# Fitting a helical minibinder to a SnoaL-like domain

The site on this bacterial SnoaL-like domain-containing protein posed a problem of covering mixed chemistry with helices. Its strands displayed aliphatic and aromatic side chains, bordered by polar residues and backbone groups that lose their hydrogen bonds to water when buried. Every structure and outcome described here was computed, and none rests on a binding measurement.

Target sequence: MTATARITELLYRNLQEVFGEGDPARRHAAIEEFYTDDCALYVPDGVLAGHDALDKFAGELRATHPSFVYTPHGEPQALHNAGILAWGSGPKGEPPEYTGLDVVVVRESKITALYVFLNPKLSSA

Starting binder, 74 residues: MSESERNWRSFVAQLERYGESLTEETARIVFELVGRHMIAQAESPEEGRRAYRYFEEAARPLIRRRRAREAANA

Backbone model:
């Protein structure tokens, strides 16, 4: 498998199997499979380090919006050891309530950093 | 301000925060990926060029600071 093919795979799997996964056991297993032990997640609110912090964050996000699905928007792109994928999240069959970009940095065929860029929302109650 | 402009201004602010944690090499790669995405999503070539310039302007001082920090630590 080429480095580009692996980065593309990781972007899709992260979106679907970590953030889009409703089962805690499957999510944790996915994180262990394709994130490095020293991984970091960069979100607007701060930095989260390691598998447990990532798992907790993804689980809390799922609990806040249990009906949301994550959908890739367009194709991923890769450059050197990094890749990008745009996405939307919201109720199945409806326009996304949230949209953003995932940028992953890969080391040894696993994600070592995830940078989440969120589009601003126009309004919320 | 248009939705597109609001989006890439937000991305610049996020990149600046994240860039403090990046090596010079990784920051250049992340900047290029985000910039390519912004150009591809632009409604016109002019908007795409403007978005890329904003990211370049945000990235330039970060890369210079990172290079200087790495040189001082060498």
């Amino acid at each position: 498998m080429t480095a580009t093919a692996r980065i593309t795979e990781l972007l899709y799997r992260n979106l679907q199997e970590v953030f889009g996964e409703g089962d805690p056991a499957r999510r944790h297993a996915a994180i262990e499979e394709f994130y490095t032990d020293d991984c970091a997640l960069y979100v607007p609110d701060g930095v989260l380090a390691g598998h447990d912090a990532l798992d907790k964050f993804a689980g809390e996000l799922r609990a806040t919006h249990p009906s949301f699905v994550y959908t890739p928007h367009g194709e991923p792109q890769a450059l050197h050891n990094a890749g990008i994928l745009a996405w939307g999240s919201g109720p199945k069959g409806e326009p996304p309530e949230y949209t953003g970009l995932d940028v992953v940095v890969v080391r040894e065929s696993k994600i070592t950093a995830l940078y989440v860029f969120l589009n601003p929302k126009l309004s919320s109650a | 301000m248009s939705e597109s402009e609001r989006n890439w201004r937000s991305f610049v602010a996020q990149l600046e925060r994240y860039g403090e944690s990046l090596t010079e090499e990784t920051a250049r790669i992340v900047f290029e990926l985000v910039g390519r995405h912004m150009i591809a999503q632009a409604e016109s070539p002019e908007e795409g060029r403007r978005a890329y310039r904003y990211f370049e302007e945000a990235a330039r001082p970060l890369i210079r600071r990172r290079r200087a920090r790495e040189a001082a630590n060498a």

The binder's first two helices and the loop between them faced the target. Each variant was made from the best design so far and compared with it.

## 1. Lysine in place of Ala68

With lysine in place of Ala68 in binder helix 3, the variant ranked about the same and was set aside. Neither side chain made steady contact with the target, so the added charge had no evident partner there.

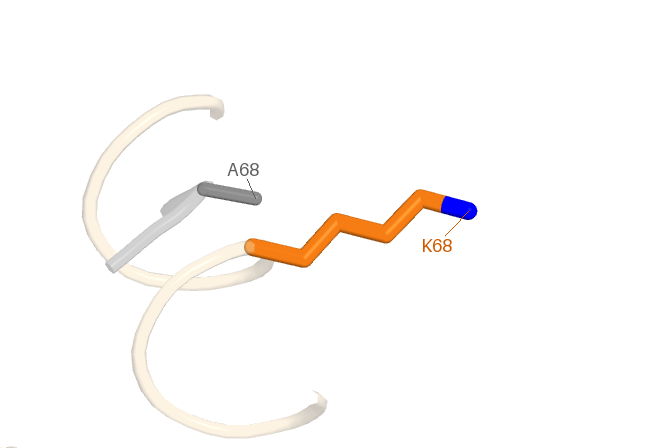
Lysine in place of binder Ala68, with the old side chain gray and the new one orange; target residues, blue in close-ups, are too distant to appear here. Each close-up shows one of several predicted models, with close polar atoms joined by dashes; some don't hold up in repeat predictions, and the text doesn't count them.

## 2. Methionine in place of Leu22

Methionine in place of Leu22, in the binder's loop, was predicted to stabilize the complex and was carried forward. Both residues lay against target Tyr115, while binder Leu33 lost its contact with target Ala78. The longer, unbranched methionine may have fitted the aromatic ring more comfortably, though the contacts alone did not explain the gain.

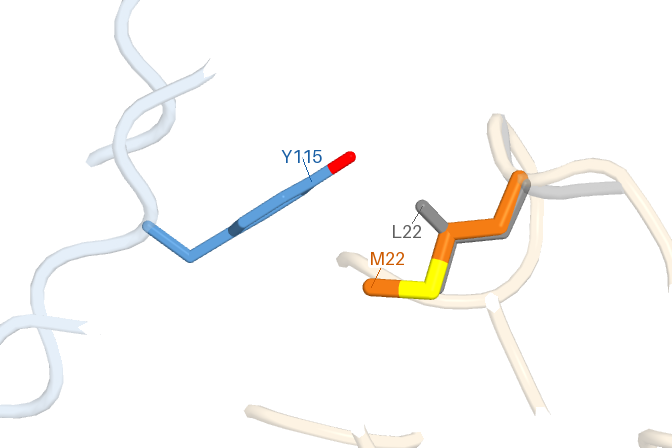
Methionine in place of binder Leu22, beside target Tyr115.

## 3. Tyrosine in place of Leu33

The variant with tyrosine in place of Leu33, in binder helix 2, ranked far worse and was dropped. Leucine had nestled among target Gln77, Leu79, Ala82, Gly83 and Ile84. Tyrosine kept those neighbors and hydrogen-bonded to the backbone of target Ala78 and Leu79, but binder Ile29 lost touch with that leucine. The ring probably crowded a spot better sized for leucine, at a cost the hydrogen bonds could not repay.

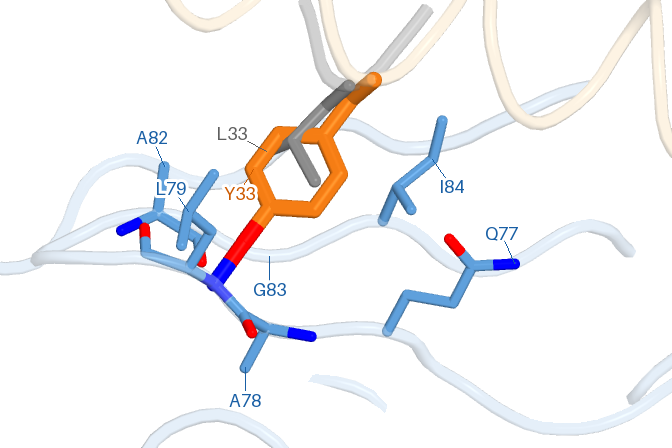
Tyrosine in place of binder Leu33, among target Gln77, Ala78, Leu79, Ala82, Gly83 and Ile84.

## 4. Methionine in place of Val30

Putting methionine in place of Val30, in binder helix 2, was predicted to diminish binding, so valine stayed. Valine had touched target Val103, and methionine also reached target Tyr115 and Phe117. However, binder Ser21 parted from target Tyr42, and binder Val34 from target Phe117, suggesting that the extra length disturbed the surrounding fit.

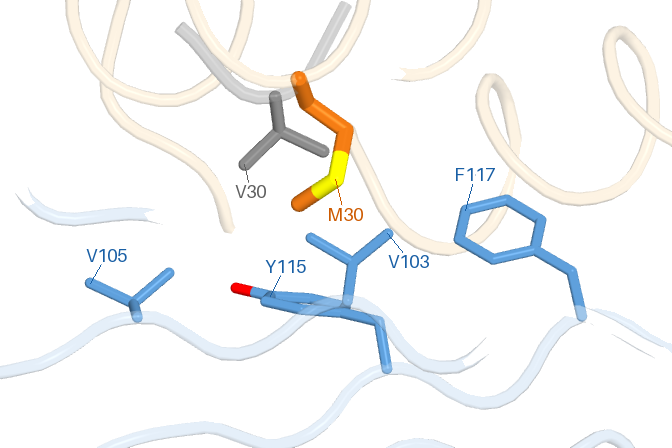
Methionine in place of binder Val30, with target Val103, Val105, Tyr115 and Phe117.

## 5. Methionine in place of Tyr18

Methionine in place of Tyr18, in binder helix 1, ranked worse and was not kept. Tyrosine had rested against target Tyr42, Val43, Tyr115, Val116 and Phe117, with a hydrogen bond to the Val116 backbone. Methionine retained most of these contacts and reached target Pro44, but lost Val116 altogether. Having neither ring nor hydroxyl, it presumably could not both fill the space and satisfy the backbone.

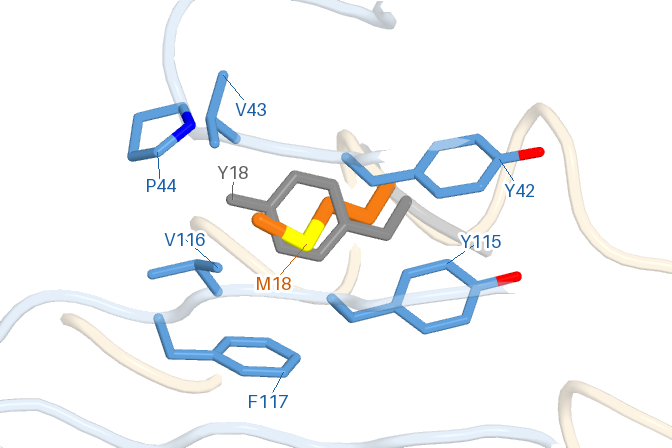
Methionine in place of binder Tyr18, with target Tyr42, Val43, Pro44, Tyr115, Val116 and Phe117.

## 6. Tyrosines in place of Asn7 and His37

Tyrosines in place of binder Asn7 (helix 1) and His37 (helix 2) were predicted to destabilize the complex, and both were discarded. Position 7 kept target Asn119 and added Pro120, while position 37 kept target Ile84 and Leu101 and added Ala86. The broader contacts did not explain the loss, which could not be assigned to either substitution alone.

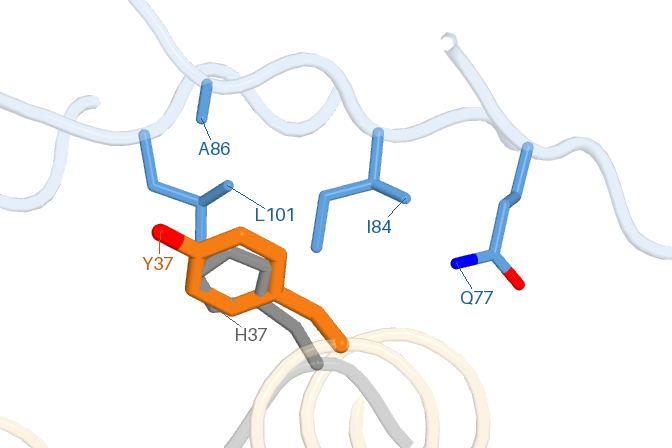
Tyrosine in place of binder His37, near target Gln77, Ile84, Ala86 and Leu101.

## 7. Aspartate in place of Glu3

Aspartate in place of Glu3, early in binder helix 1, left predicted binding essentially unchanged and was not adopted. The substitution shortened the side chain while preserving its negative charge, and neither form engaged the target consistently.

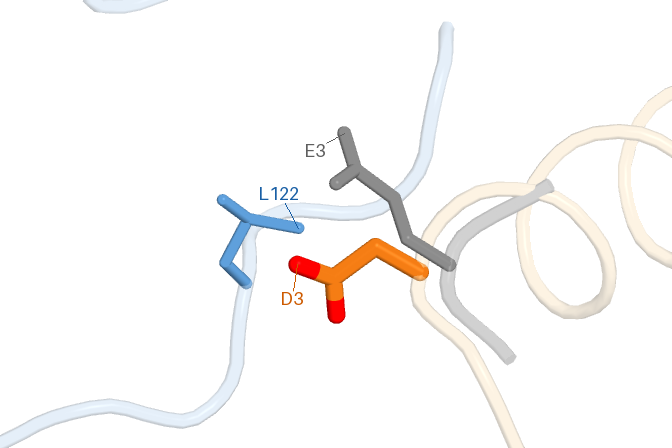
Aspartate in place of binder Glu3, with target Leu122.

## 8. Threonine in place of Arg6, leucine in place of Arg36

A binder with threonine in place of Arg6 (helix 1) and leucine in place of Arg36 (helix 2) ranked worse, so both arginines remained. Position 6 only grazed target Pro120 and Leu122, before and after. Arg36 had leaned on target Leu79, whereas leucine merely brushed target Gln77. Arginine's long hydrocarbon stem can cover a nonpolar neighbor, and that loss may have mattered, but the substitutions were not tested separately.

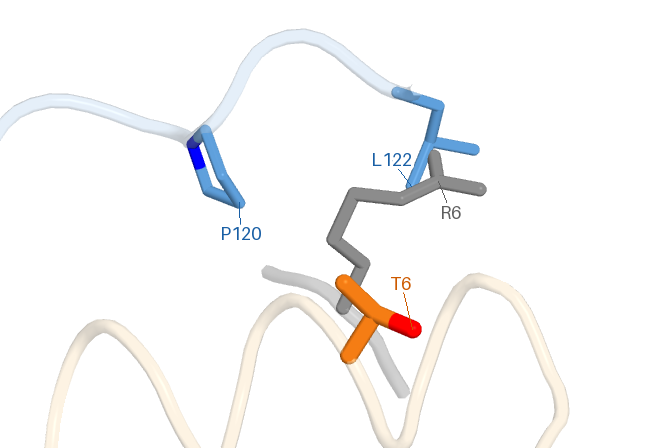
Threonine in place of binder Arg6, near target Pro120 and Leu122.

## 9. Threonine in place of Phe11

Threonine in place of Phe11, in binder helix 1, was predicted to boost binding and joined the best design so far. Phenylalanine had touched target Leu101, Phe117 and Asn119, of which threonine kept only Phe117. Binder Leu33 regained target Ala78, while binder Val34 loosened from target Phe117. One possible reading is that the smaller side chain let the helices settle more favorably.

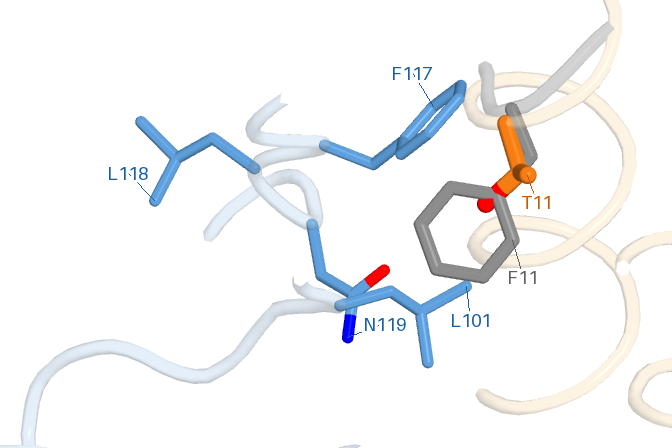
Threonine in place of binder Phe11, with target Leu101, Phe117, Leu118 and Asn119.

## 10. Tyrosine in place of Val34

The ranking hardly moved with tyrosine in place of Val34 in binder helix 2, and valine was retained. It had only skimmed target Ile84, Val103 and Phe117. Tyrosine made firmer contact with target Leu101 and Phe117, and binder His37 gained a hydrogen bond to target Gln77. There was apparently room for the ring, but no net reward.

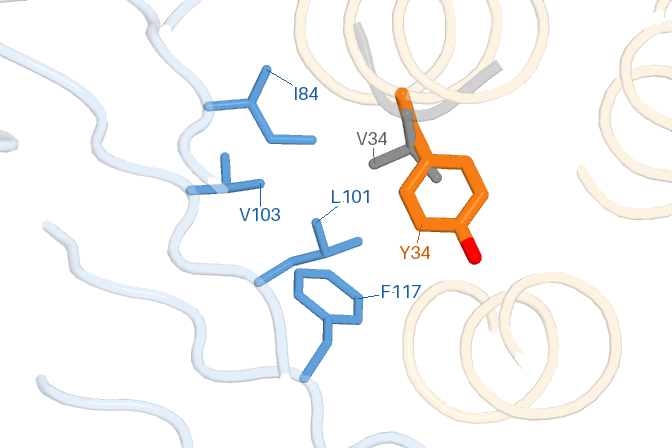
Tyrosine in place of binder Val34, with target Ile84, Leu101, Val103 and Phe117.

## 11. Serine in place of Met38

With serine in place of Met38 in binder helix 2, the variant ranked better and became the best design so far. Neither the long, nonpolar methionine nor the small, polar serine touched the target steadily, so the contacts left this gain unexplained.

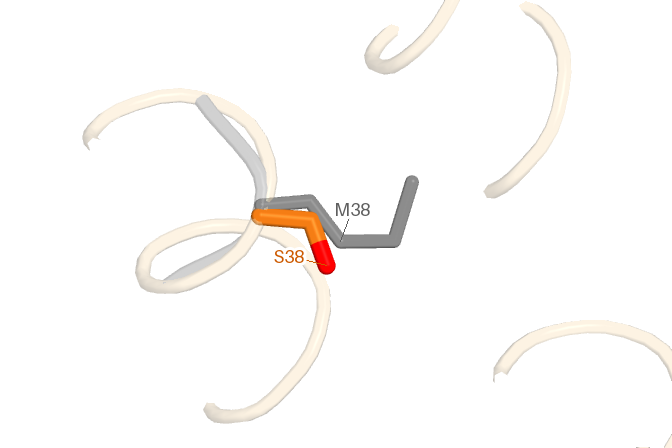
Serine in place of binder Met38, with no target residue near enough to be drawn.

## 12. Glutamate in place of Thr26, tyrosine in place of His37

Glutamate in place of Thr26 and tyrosine in place of His37, both in binder helix 2, were predicted to destabilize the complex greatly and were rejected. Threonine had lightly touched target Val105 and Tyr115, and glutamate hydrogen-bonded to the latter. The new tyrosine kept target Ile84 and Leu101, added Gln77 and Ala86, and hydrogen-bonded to the target's His73 backbone. Meanwhile, binder Tyr18 lost its close fit against target Val116. A partly buried charge or an oversized ring could have been responsible, but neither was isolated.

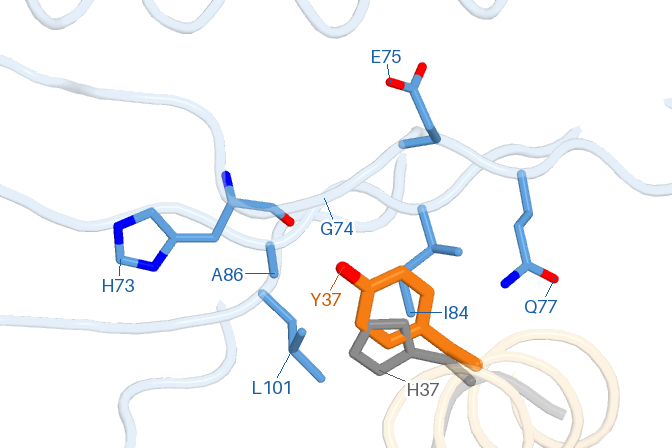
Tyrosine in place of binder His37, with target residues including His73, Gln77, Ile84, Ala86 and Leu101.

## 13. Arginine in place of Tyr52, leucine in place of Arg66

Together, arginine in place of Tyr52 and leucine in place of Arg66, in binder helix 3, were predicted to boost binding, and both were kept. Neither position had lasting target contact before or after. An effect on the binder's own fold is conceivable, but the cause and each substitution's share remained unknown.

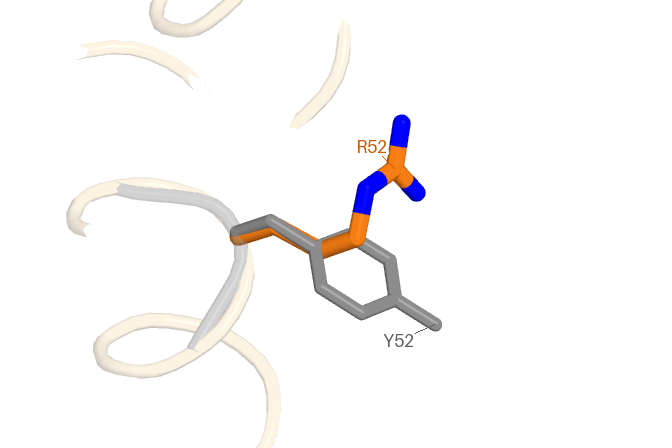
Arginine in place of binder Tyr52, with no target residue within drawing range.

## 14. Alanine in place of Arg17, arginine in place of Met22

The binder with alanine in place of Arg17 (helix 1) and arginine in place of Met22 (loop) ranked far worse and went no further. Position 17 gave up a faint contact with target Pro44, and position 22 left target Tyr115 without finding another steady partner. Binder Tyr18 also fitted less closely against target Val116, and binder Ile29 parted from target Leu79. Lost nonpolar contact was a plausible cause, though this variant could not separate the substitutions.

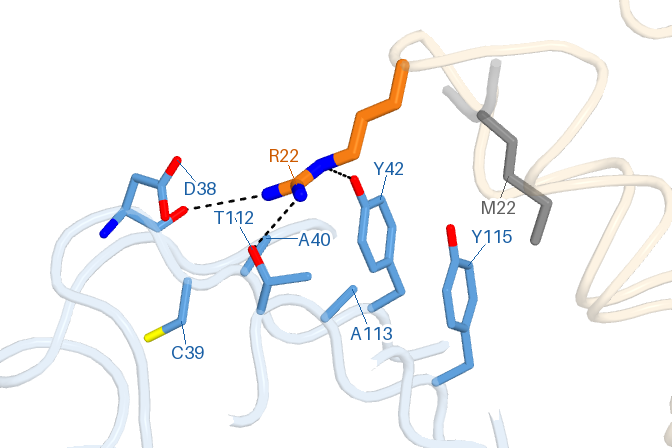
Arginine in place of binder Met22, with target residues including Asp38, Tyr42, Ala113 and Tyr115.

## 15. Arginine in place of Met22

On its own, arginine in place of binder Met22 was predicted to diminish binding sharply, so methionine stayed. Arginine traded the contact with target Tyr115 for a hydrogen bond to target Tyr42, and binder Tyr18, Ser21 and Ile29 each lost a target contact. This substitution was therefore sufficient for a large loss. Since leucine and methionine had both rested on Tyr115, the position appeared to need an uncharged, nonpolar side chain.

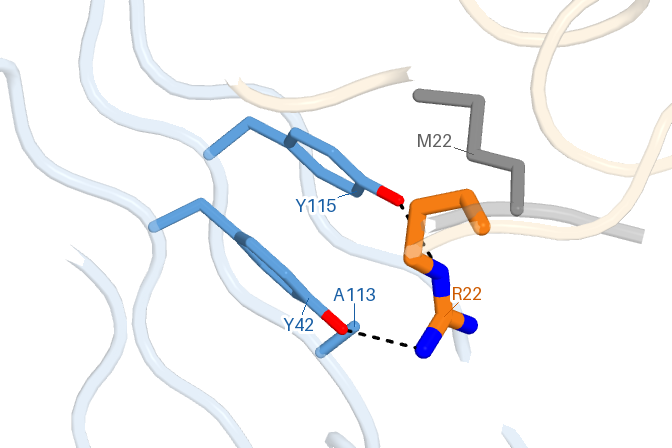
Arginine in place of binder Met22, with target Tyr42, Ala113 and Tyr115.

## 16. Serine in place of Glu32

Serine in place of Glu32, in binder helix 2, ranked about level with the best design so far and was not carried forward. Glutamate had lain against target Leu79, which the shorter serine scarcely reached. That contact seemed to contribute little.

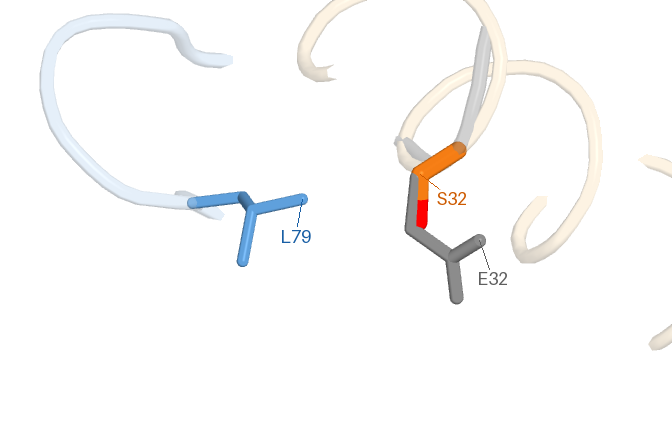
Serine in place of binder Glu32, beside target Leu79.

## The resulting design and the target's preferences

Variant 13 was the best overall and ranked far better than the start, with a confidently predicted interface. It carried threonine in place of Phe11, methionine in place of Leu22, serine in place of Met38, arginine in place of Tyr52 and leucine in place of Arg66.

Final sequence: MSESERNWRSTVAQLERYGESMTEETARIVFELVGRHSIAQAESPEEGRRARRYFEEAARPLIRRLRAREAANA

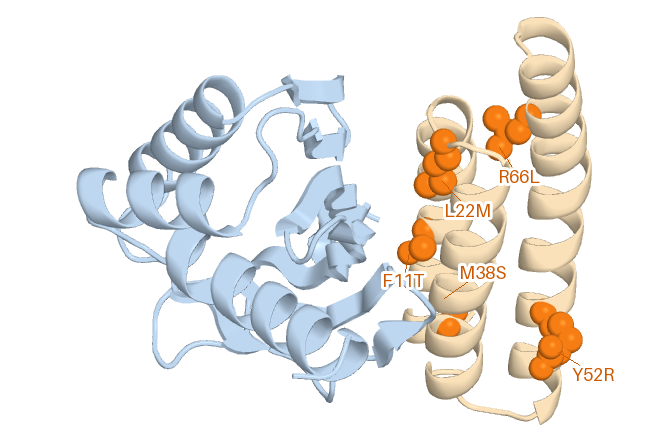
The final complex, with the target pale blue, the binder pale orange and the side chains that differ from the start as orange spheres.

On helix 1 and the loop, the predictions favored a binder that covered the target's aromatic patch of Tyr42, Tyr115 and Phe117. That meant tyrosine at position 18, hydrogen-bonded to the backbone of target Val116, a flexible nonpolar methionine at 22, and the smaller threonine over phenylalanine at 11. Binder Gln14 also bonded to the backbone of target Leu118, though it was never varied.

On helix 2, the predictions favored compact aliphatic residues: valine at 30 against target Val103, and leucine at 33 between target Leu79 and Ile84. Support for binder Arg36 and His37 came only from paired substitutions, positions 32 and 34 tolerated the changes tried, and some gains arose at positions with no steady target contact. The predictions argued against arginine at 22, removing the tyrosine at 18, and larger side chains at 30 or 33, even when these brought new contacts or hydrogen bonds.